A binder for a largely helical protein surface has to solve two chemical problems at once. It must cover exposed nonpolar groups with side chains of the right shape, and it must give the polar and charged groups among them partners that compensate for the water they lose. Here that surface belongs to an RNase III domain-containing protein from Friedmanniomyces endolithicus, and the binder is a 76-residue helical minibinder. All the structures and outcomes described here are model predictions, not experimental results.

Target sequence: MSAQPRFAEARTYIENLLAYHFSVVTNLEEALWAYPATLSNGSRLPDGNKSLAVVGDAVLTLVVKHHCYVLKMKRGPASDLLQEVTCNAYLGAMSSSHEIAPFVAMNPGSRAMSSDMRATAVEAIIGAVYRDCGGDHDTLVNVITALGVL

Starting binder sequence: DNYDEAAKQYLAFSRKYRQVLIEADEEGGSEAIAKKLAELVKTNKAFRELFYKALEKNKVFAAIPLHKRVLALARQ

Predicted structure:
């Protein structure tokens, strides 16, 4: 129901990974629930972090597309790069490389995060930063870069 | 032309790296990724040179925790 003692450890790890300090910690708390939950502020998450991950997916797509535009990439190569770095398989593998899974709250009966669940957590973390920073583009670029997506 | 060739080598390395991560993660997660990358570092000179150059020049790449396991395995 409320934040676990483990959340303080997770917050420290994720903030160091991103080089970003959350102003509203419940934004990060939400991103770290892979199953339905109630946050420490009483907010209910009927699908866990999945709605926040939809936001993060849109932000990630925008940042990558903007990156391609700034680099003046031709449309074909830009589309290829977008698909390669934003697919669930790659986001899941980057989550594994950063060892994020221990800090994501799982259903007690779950044994391991699937690739899709690992990707969703990464997207939800990006969505959490989006909400927390008020959509600041430079902040989002820095976080996405820190995750190794770009 | 030598400038174009260096850029092509980095693009090829990046694509190979991502492909290895994807395939190995699907097979066995971070442990499989570390083993596959270590094998490439040990046996493929072009990959090894660019992998170490990326560790030197790219702070994000150097900070990835899995790469410590890669280097430890590659020394065996």
């Amino acid at each position: 129901m409320s934040a676990q003692p483990r959340f303080a450890e997770a917050r420290t790890y994720i903030e160091n990974l991103l080089a970003y300090h959350f102003s509203v910690v419940t934004n990060l708390e939400e991103a770290l629930w892979a199953y339905p939950a109630t946050l420490s502020n009483g907010s209910r998450l009927p699908d866990g972090n999945k709605s926040l991950a939809v936001v993060g997916d849109a932000v990630l797509t925008l940042v990558v597309k903007h990156h391609c535009y700034v680099l003046k990439m031709k449309r074909g190569p830009a589309s290829d790069l977008l698909q390669e770095v934003t697919c669930n398989a790659y986001l899941g593998a980057m989550s594994s490389s950063h060892e994020i899974a221990p800090f994501v709250a799982m259903n007690p009966g779950s044994r391991a995060m699937s690739s899709d669940m690992r990707a969703t957590a990464v997207e939800a973390i990006i969505g959490a930063v989006y909400r927390d920073c008020g959509g600041d583009h430079d902040t989002l670029v820095n976080v996405i870069t820190a995750l190794g997506v770009l | 032309d030598n400038y174009d060739e260096a850029a092509k080598q980095y693009l090829a390395f990046s694509r190979k790296y991502r492909q290895v991560l994807i395939e190995a993660d699907e097979e066995g997660g971070s442990e499989a990724i570390a083993k596959k990358l270590a094998e490439l570092v040990k046996t493929n000179k072009a990959f090894r040179e660019l992998f170490y150059k990326a560790l030197e020049k790219n702070k994000v790449f150097a900070a990835i925790p899995l790469h410590k396991r890669v280097l430890a395995l590659a020394r065996q």

At the start, the binder's first helix lies along the target from E84 to S96, while its later helices reach target S97, H98, T145 and A146. Substitutions always refer to the binder. Each variant is built on and compared with the working design, meaning the best one so far, which is initially the starting sequence.

The first variant combines R18W, V60I and P65W. Binder R18, in the first helix, forms a salt bridge with target E84 and rests against V85 and Y90. V60, in the fourth helix, touches target T145 and A146, and P65, in the fifth, touches target H98. Binding is predicted to be much weaker than in the starting design. No reliable bound arrangement emerges, so there are no new contacts to read. Losing a charge pair and adding bulky rings are both plausible causes.

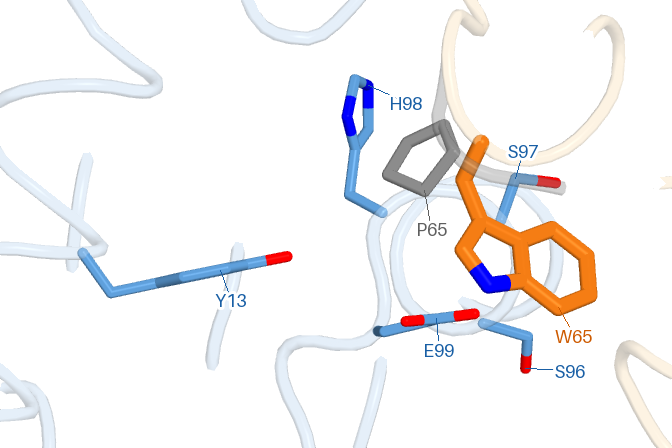
P65W, laid onto the earlier design's pose, with the old side chain in gray, the new one in orange and target residues including S97, H98 and E99 in blue. These views use one predicted model apiece and draw its polar contacts as dashes; the description keeps to bonds found in a majority of the models.

Next come I33M and L66F. In the second helix, I33 only grazes target A93 and S96, while L66, in the fifth, lies against target S97 and shares a backbone hydrogen bond with it. Evaluated computationally, the pair helps binding, and both substitutions enter the working design. M33 settles against target A93, S96 and S97, and F66 stays on S97 without the backbone bond. Binder S30 gains a hydrogen bond to target E99, although binder L21, D25 and I64 each give up a contact. Unbranched methionine may reach this surface more easily than isoleucine, but the credit cannot be divided.

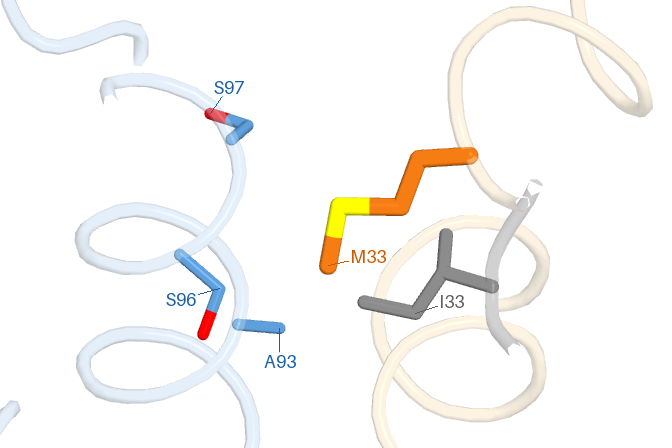
I33M beside target A93, S96 and S97.

I64L and F66W alter a loop residue that now touches target A146 and the ring that rests on target S97. Together they are predicted to weaken binding greatly. W66 spreads over target M94, S97 and H98, but L64 merely brushes H98, and binder S30 loses its hold on target S97 and E99. One reading is that the larger ring gains its contacts at a neighbor's expense, though the loop change could also be responsible.

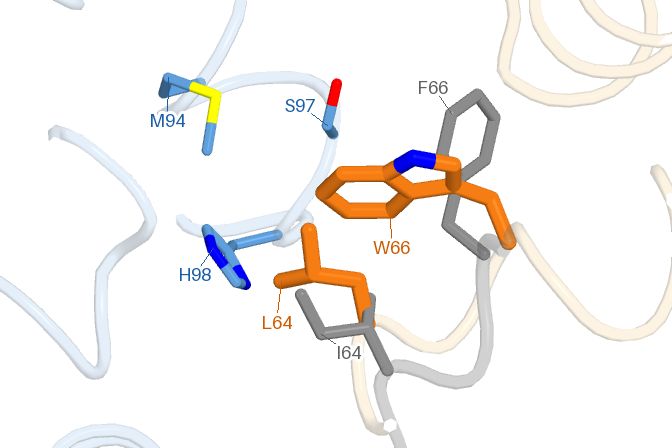
F66W and I64L near target M94, S97 and H98, with the old binder laid onto the new pose.

R18L, on its own, replaces the arginine that pairs with target E84 and leans on V85 and Y90. This variant should bind far less tightly than the working design. The model cannot place it on the target with any certainty. Leucine offers a nonpolar surface but nothing for a carboxylate, which suggests that hydrophobic contact cannot stand in for arginine's reach and charge.

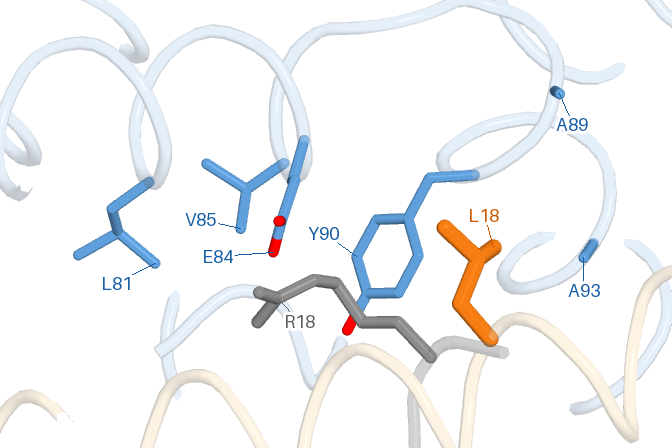
R18L among target L81, E84, V85 and Y90.

A63S adds a hydroxyl to a fourth-helix position that makes no lasting contact with the target. Were the binder to take it on, the expected result would be essentially no change in binding. Serine stays out of the interface too, which probably explains the indifference, and the working design keeps alanine.

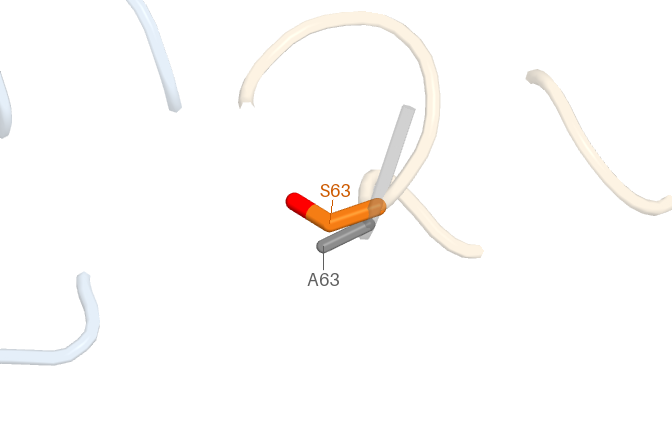
A63S, with no target residue close enough to be drawn.

L11F, R15K and L21I all fall in the first helix. L11 skims target L81, R15 lies against target E84 and forms a salt bridge with it, and L21 lightly touches target Y90, A93, M94 and S97. The predicted verdict is a loss in affinity. F11 reaches target L71, M73 and L81, K15 keeps the salt bridge but not the packing, and I21 meets target Y90 and A93. These contacts look reasonable and do not explain the loss.

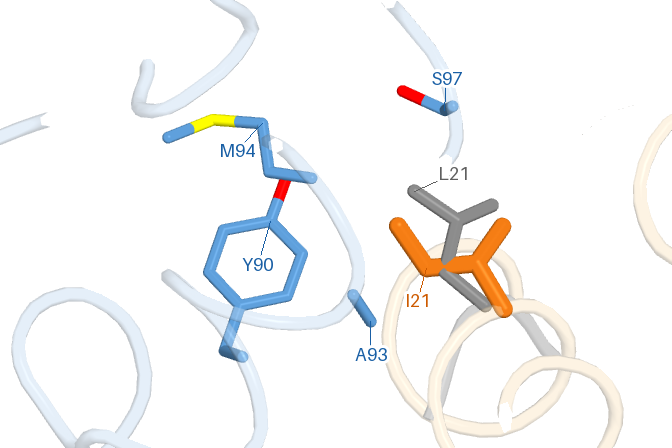
L21I facing target Y90, A93, M94 and S97.

S30G and F66L act on one patch, where second-helix S30 touches target S97 and hydrogen-bonds to E99, and F66 also covers S97. In this variant, the modelled association is weaker than in the working design. G30 has no persistent contact and L66 hardly reaches target S97. Binder M33 also slips from target S96, and V60 from target T145. Trimming both side chains seems to loosen the surrounding fit.

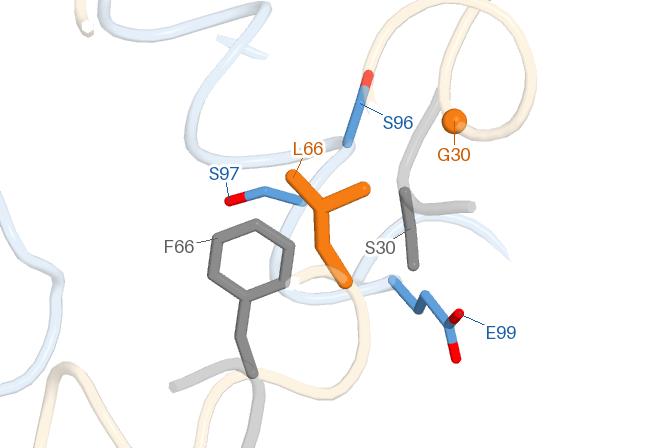
S30G and F66L around target S96, S97 and E99.

A7L, A62G and A63S change one alanine in the first helix and two in the fourth, none of them in regular contact with the target. In the model, the combination helps binding, and all three join the working design. L7 lies against target L71 and M73. Nearby, binder Y3 gains a hydrogen bond to the backbone of target L71, and binder L11 meets target M73. G62 and S63 remain out of contact, and A63S was neutral alone, so the extended nonpolar patch is the likeliest explanation.

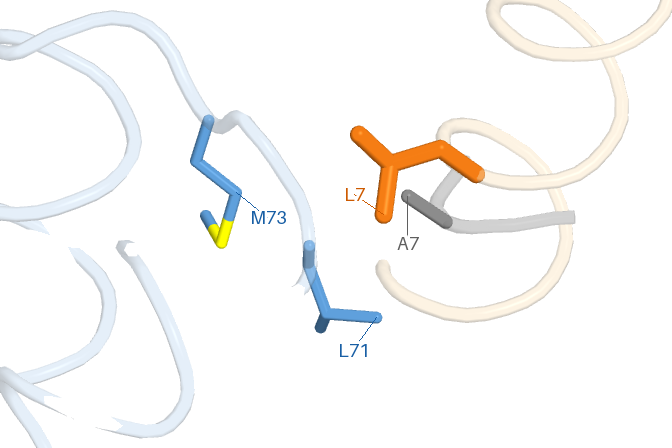
A7L next to target L71 and M73.

The next variant carries D25Y, S30I and N58L. First-helix D25 touches target A93, hydrogen-bonds to S96 and forms a salt bridge with R118. Binder S30 engages target S97 and E99, and loop residue N58 only brushes target T145. The set is predicted to weaken binding severely, and it yields no dependable complex. Replacing small polar side chains with larger, greasier ones may crowd the site and leave target R118 and E99 short of partners.

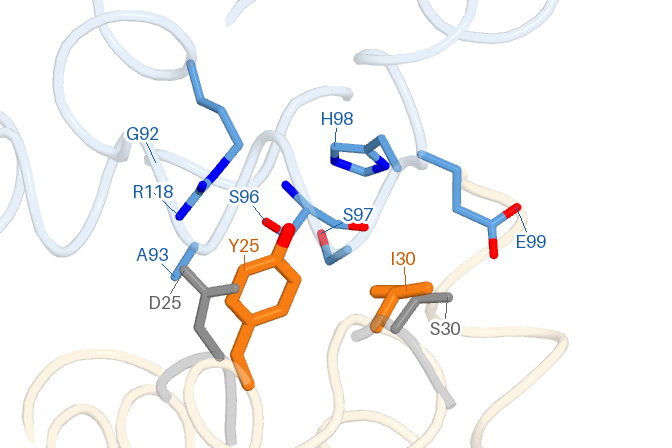
D25Y and S30I, laid onto the earlier design's pose, near target S96, S97, E99 and R118.

L7F, R18L and N58E affect the leucine on target L71 and M73, the arginine on target E84, V85 and Y90, and the asparagine at the edge of target T145. The variant should bind much less tightly than the working design. Its position on the target is unresolved. Since R18L alone was already very costly, this tells us little about the other two substitutions.

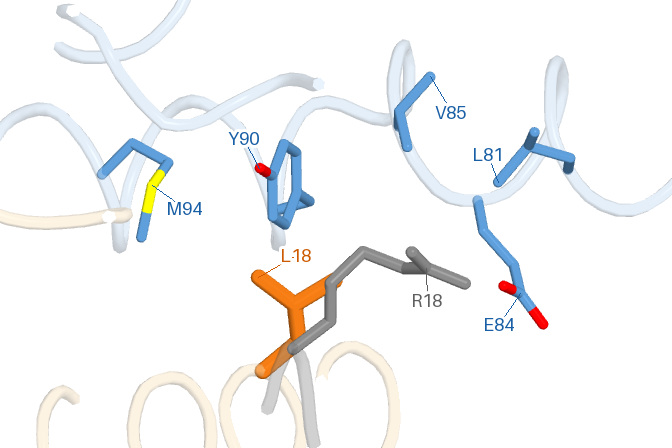
R18L with target E84, V85, Y90 and M94.

R18H and I22L change that same arginine and, one helical turn along, an isoleucine that sits against target A89 and Y90. Were the binder to adopt both, the predicted result would be a loss of binding. H18 hydrogen-bonds to target E84 and still touches Y90, but the salt bridge and the V85 contact disappear. L22 keeps isoleucine's partners, while binder S30 and R69 lose their polar links to target E99. Shorter, mostly neutral histidine may be a partial substitute for arginine, although L22 could share in the cost.

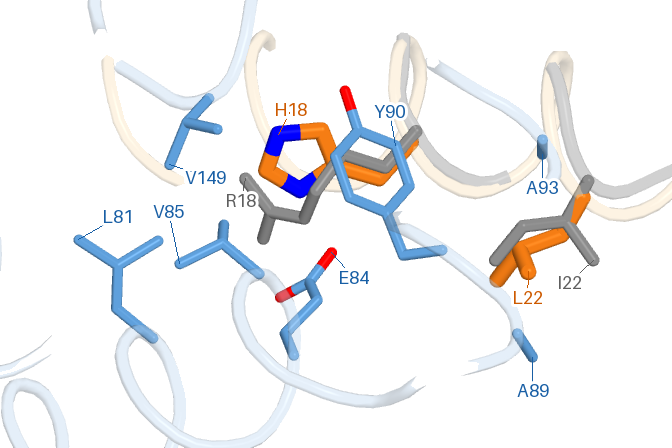
R18H and I22L along target E84, V85, A89 and Y90.

F61P puts proline at a fourth-helix position with no consistent target contact. The computed outcome is no appreciable change in affinity, so F61 stays. P61 touches target M94 and G148, and the backbone of binder G62 and S63 makes new hydrogen bonds around target S97 and H98. Meanwhile binder L7, L21 and S30 lose contact with target M73, Y90 and S97, respectively. The gains and losses apparently cancel.

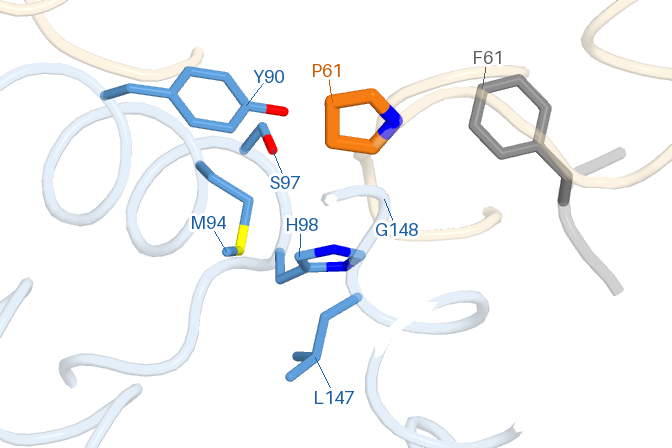
F61P near target M94, S97, H98 and G148, with the old binder laid onto the new pose.

L21M replaces a first-helix leucine that currently rests on target Y90. With this substitution, predicted binding is stronger than in the working design, and it is carried forward. M21 lies against target M94 instead. Methionine's longer, flexible chain probably fits this nonpolar spot better than a branched one, and as the only change it earns the credit.

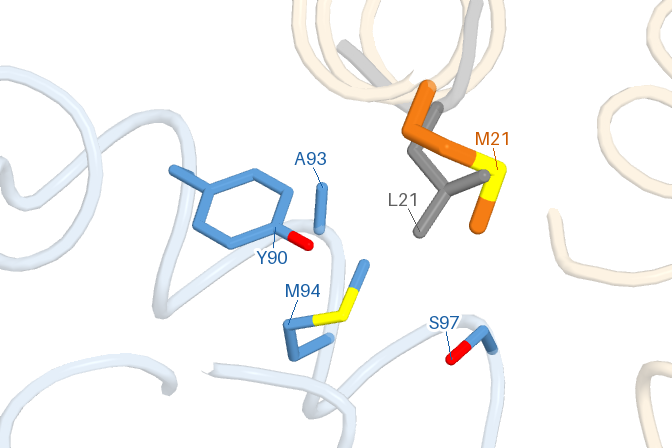
L21M among target Y90, A93, M94 and S97.

F66H swaps the ring on target S97 for a smaller, polar one. In the calculation, this hurts binding. H66 still touches target S97, but binder M33 loses target S96, as it did in the variant containing F66L. Phenylalanine may therefore help both by covering the target and by supporting the neighboring packing.

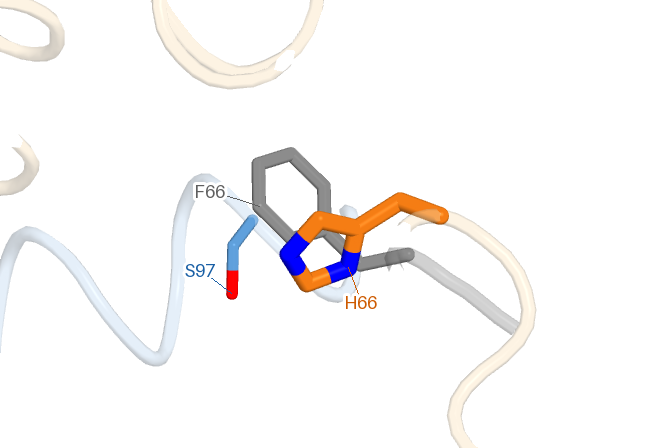
F66H beside target S97.

L7A, M21L and K57E alter the residue on target L71 and M73, the residue on target M94, and a third-helix lysine with no regular target contact. They are predicted to weaken binding sharply. A7 falls out of contact, binder Y3 loses its hydrogen bond to target L71, and L21 only skims target Y90, A93 and M94. E57 remains away from the interface. Giving up two nonpolar contacts is the likely cause, though the charge reversal may contribute.

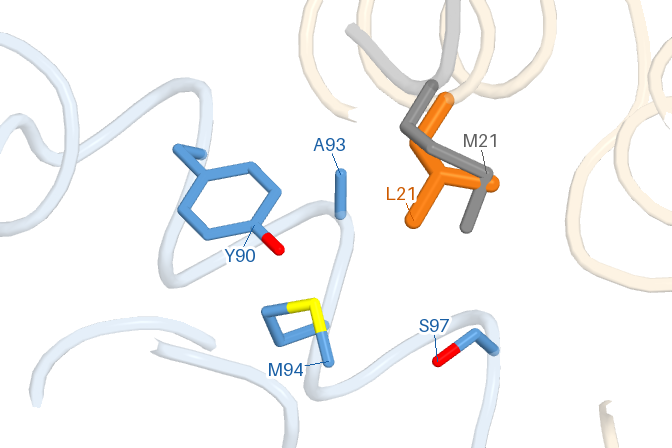
M21L with target Y90, A93, M94 and S97.

L7A alone shortens the side chain that covers target L71 and M73. This variant should bind less tightly than the working design, though the drop is smaller than for the preceding combination. Alanine does not reach the patch, and binder Y3 again loses its bond to the target L71 backbone. This isolates leucine's contribution and suggests that it also steadies the start of the helix against the target.

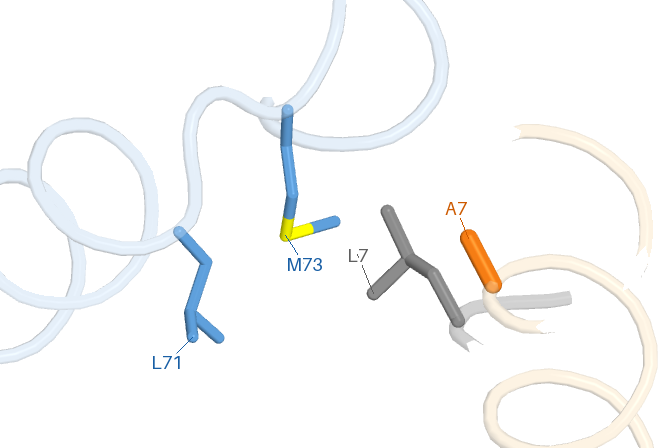
L7A opposite target L71 and M73.

Y17F, I22A and R69Q each take something away. First-helix Y17 lightly contacts target Y90 and M94, and I22 rests on target A89 and Y90. Fifth-helix R69 hydrogen-bonds to the target S97 backbone and forms a salt bridge with E99. Were the binder to accept all three, the expected result would be a large loss of binding. No trustworthy bound structure appears. Lost nonpolar bulk and a lost charge pair are both credible reasons, and they cannot be separated.

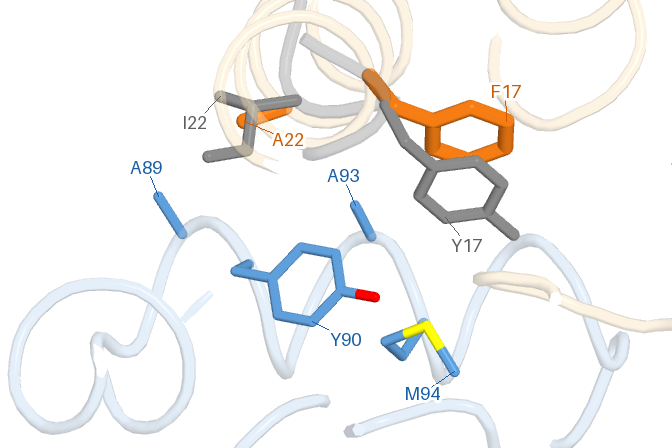
I22A and Y17F near target A89, Y90, A93 and M94.

Y3V and M33L replace the tyrosine bonded to the target L71 backbone and the methionine spanning target A93, S96 and S97. The prediction is a large loss in affinity. V3 makes no sustained contact, and L33 keeps target S96 and S97 but not A93. Binder L7 also leaves target M73, and S30 leaves target S97. The interface seems to loosen in two separate places, with neither substitution tested alone.

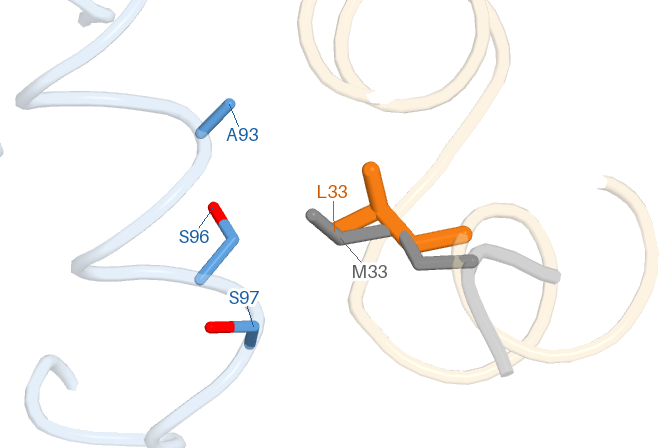
M33L beside target A93, S96 and S97.

R18E reverses the charge of the residue that pairs with target E84 and lies across V85 and Y90. In this variant, the predicted interaction is far weaker than in the working design. The model finds no convincing way to seat the binder. Glutamate would face another carboxylate, so repulsion probably compounds the loss of the salt bridge.

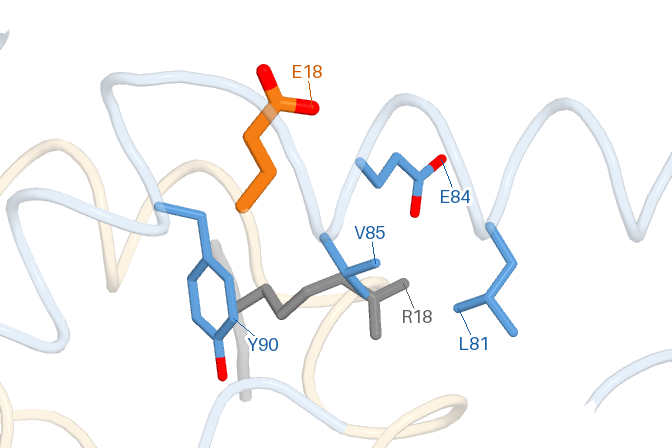
R18E, laid onto the earlier design's pose, near target L81, E84, V85 and Y90.

The best design overall is thus the one completed by L21M, carrying A7L, L21M, I33M, A62G, A63S and L66F. It is predicted to bind far better than the starting design, and its interface is modelled with confidence.

Final binder sequence: DNYDEALKQYLAFSRKYRQVMIEADEEGGSEAMAKKLAELVKTNKAFRELFYKALEKNKVFGSIPFHKRVLALARQ

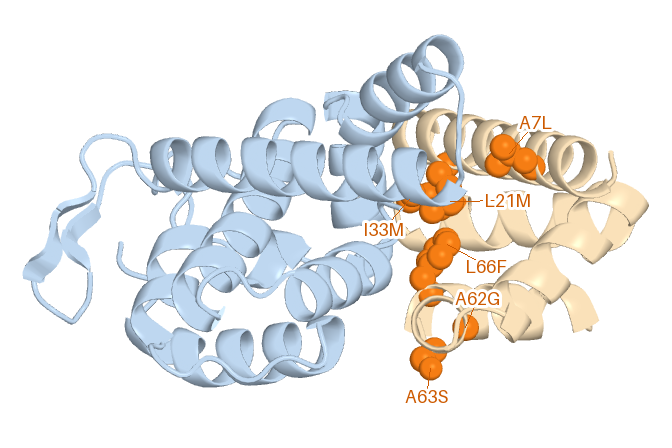
The whole final complex, with the target in pale blue, the binder in pale orange and the side chains that differ from the start as orange spheres.

For this target, the predictions favor nonpolar packing held in place by well-matched charges. The clearest preference is for arginine at binder position 18, pairing with target E84 while covering V85 and Y90. Single substitutions also support leucine at binder position 7 for target L71 and M73, methionine at 21 for target M94, and phenylalanine at 66 for target S97.

Evidence from combined substitutions is less direct. It favors keeping the binder's hydrogen-bonding Y3 at the target L71 backbone, nonpolar I22 on target A89 and Y90, and flexible M33 across target A93, S96 and S97. It likewise favors binder R15 opposite target E84, acidic D25 opposite target R118, and small polar S30 and basic R69 opposite target E99. Binder V60 and I64 supply modest nonpolar cover near target A146, while positions 61 and 63 tolerate the changes tried.

The predictions argue against a nonpolar or acidic residue at binder position 18, against shrinking the nonpolar contact residues, and against adding bulk where polar partners already meet. A new contact is not in itself a predicted gain, so judge each substitution also by what its neighbors keep.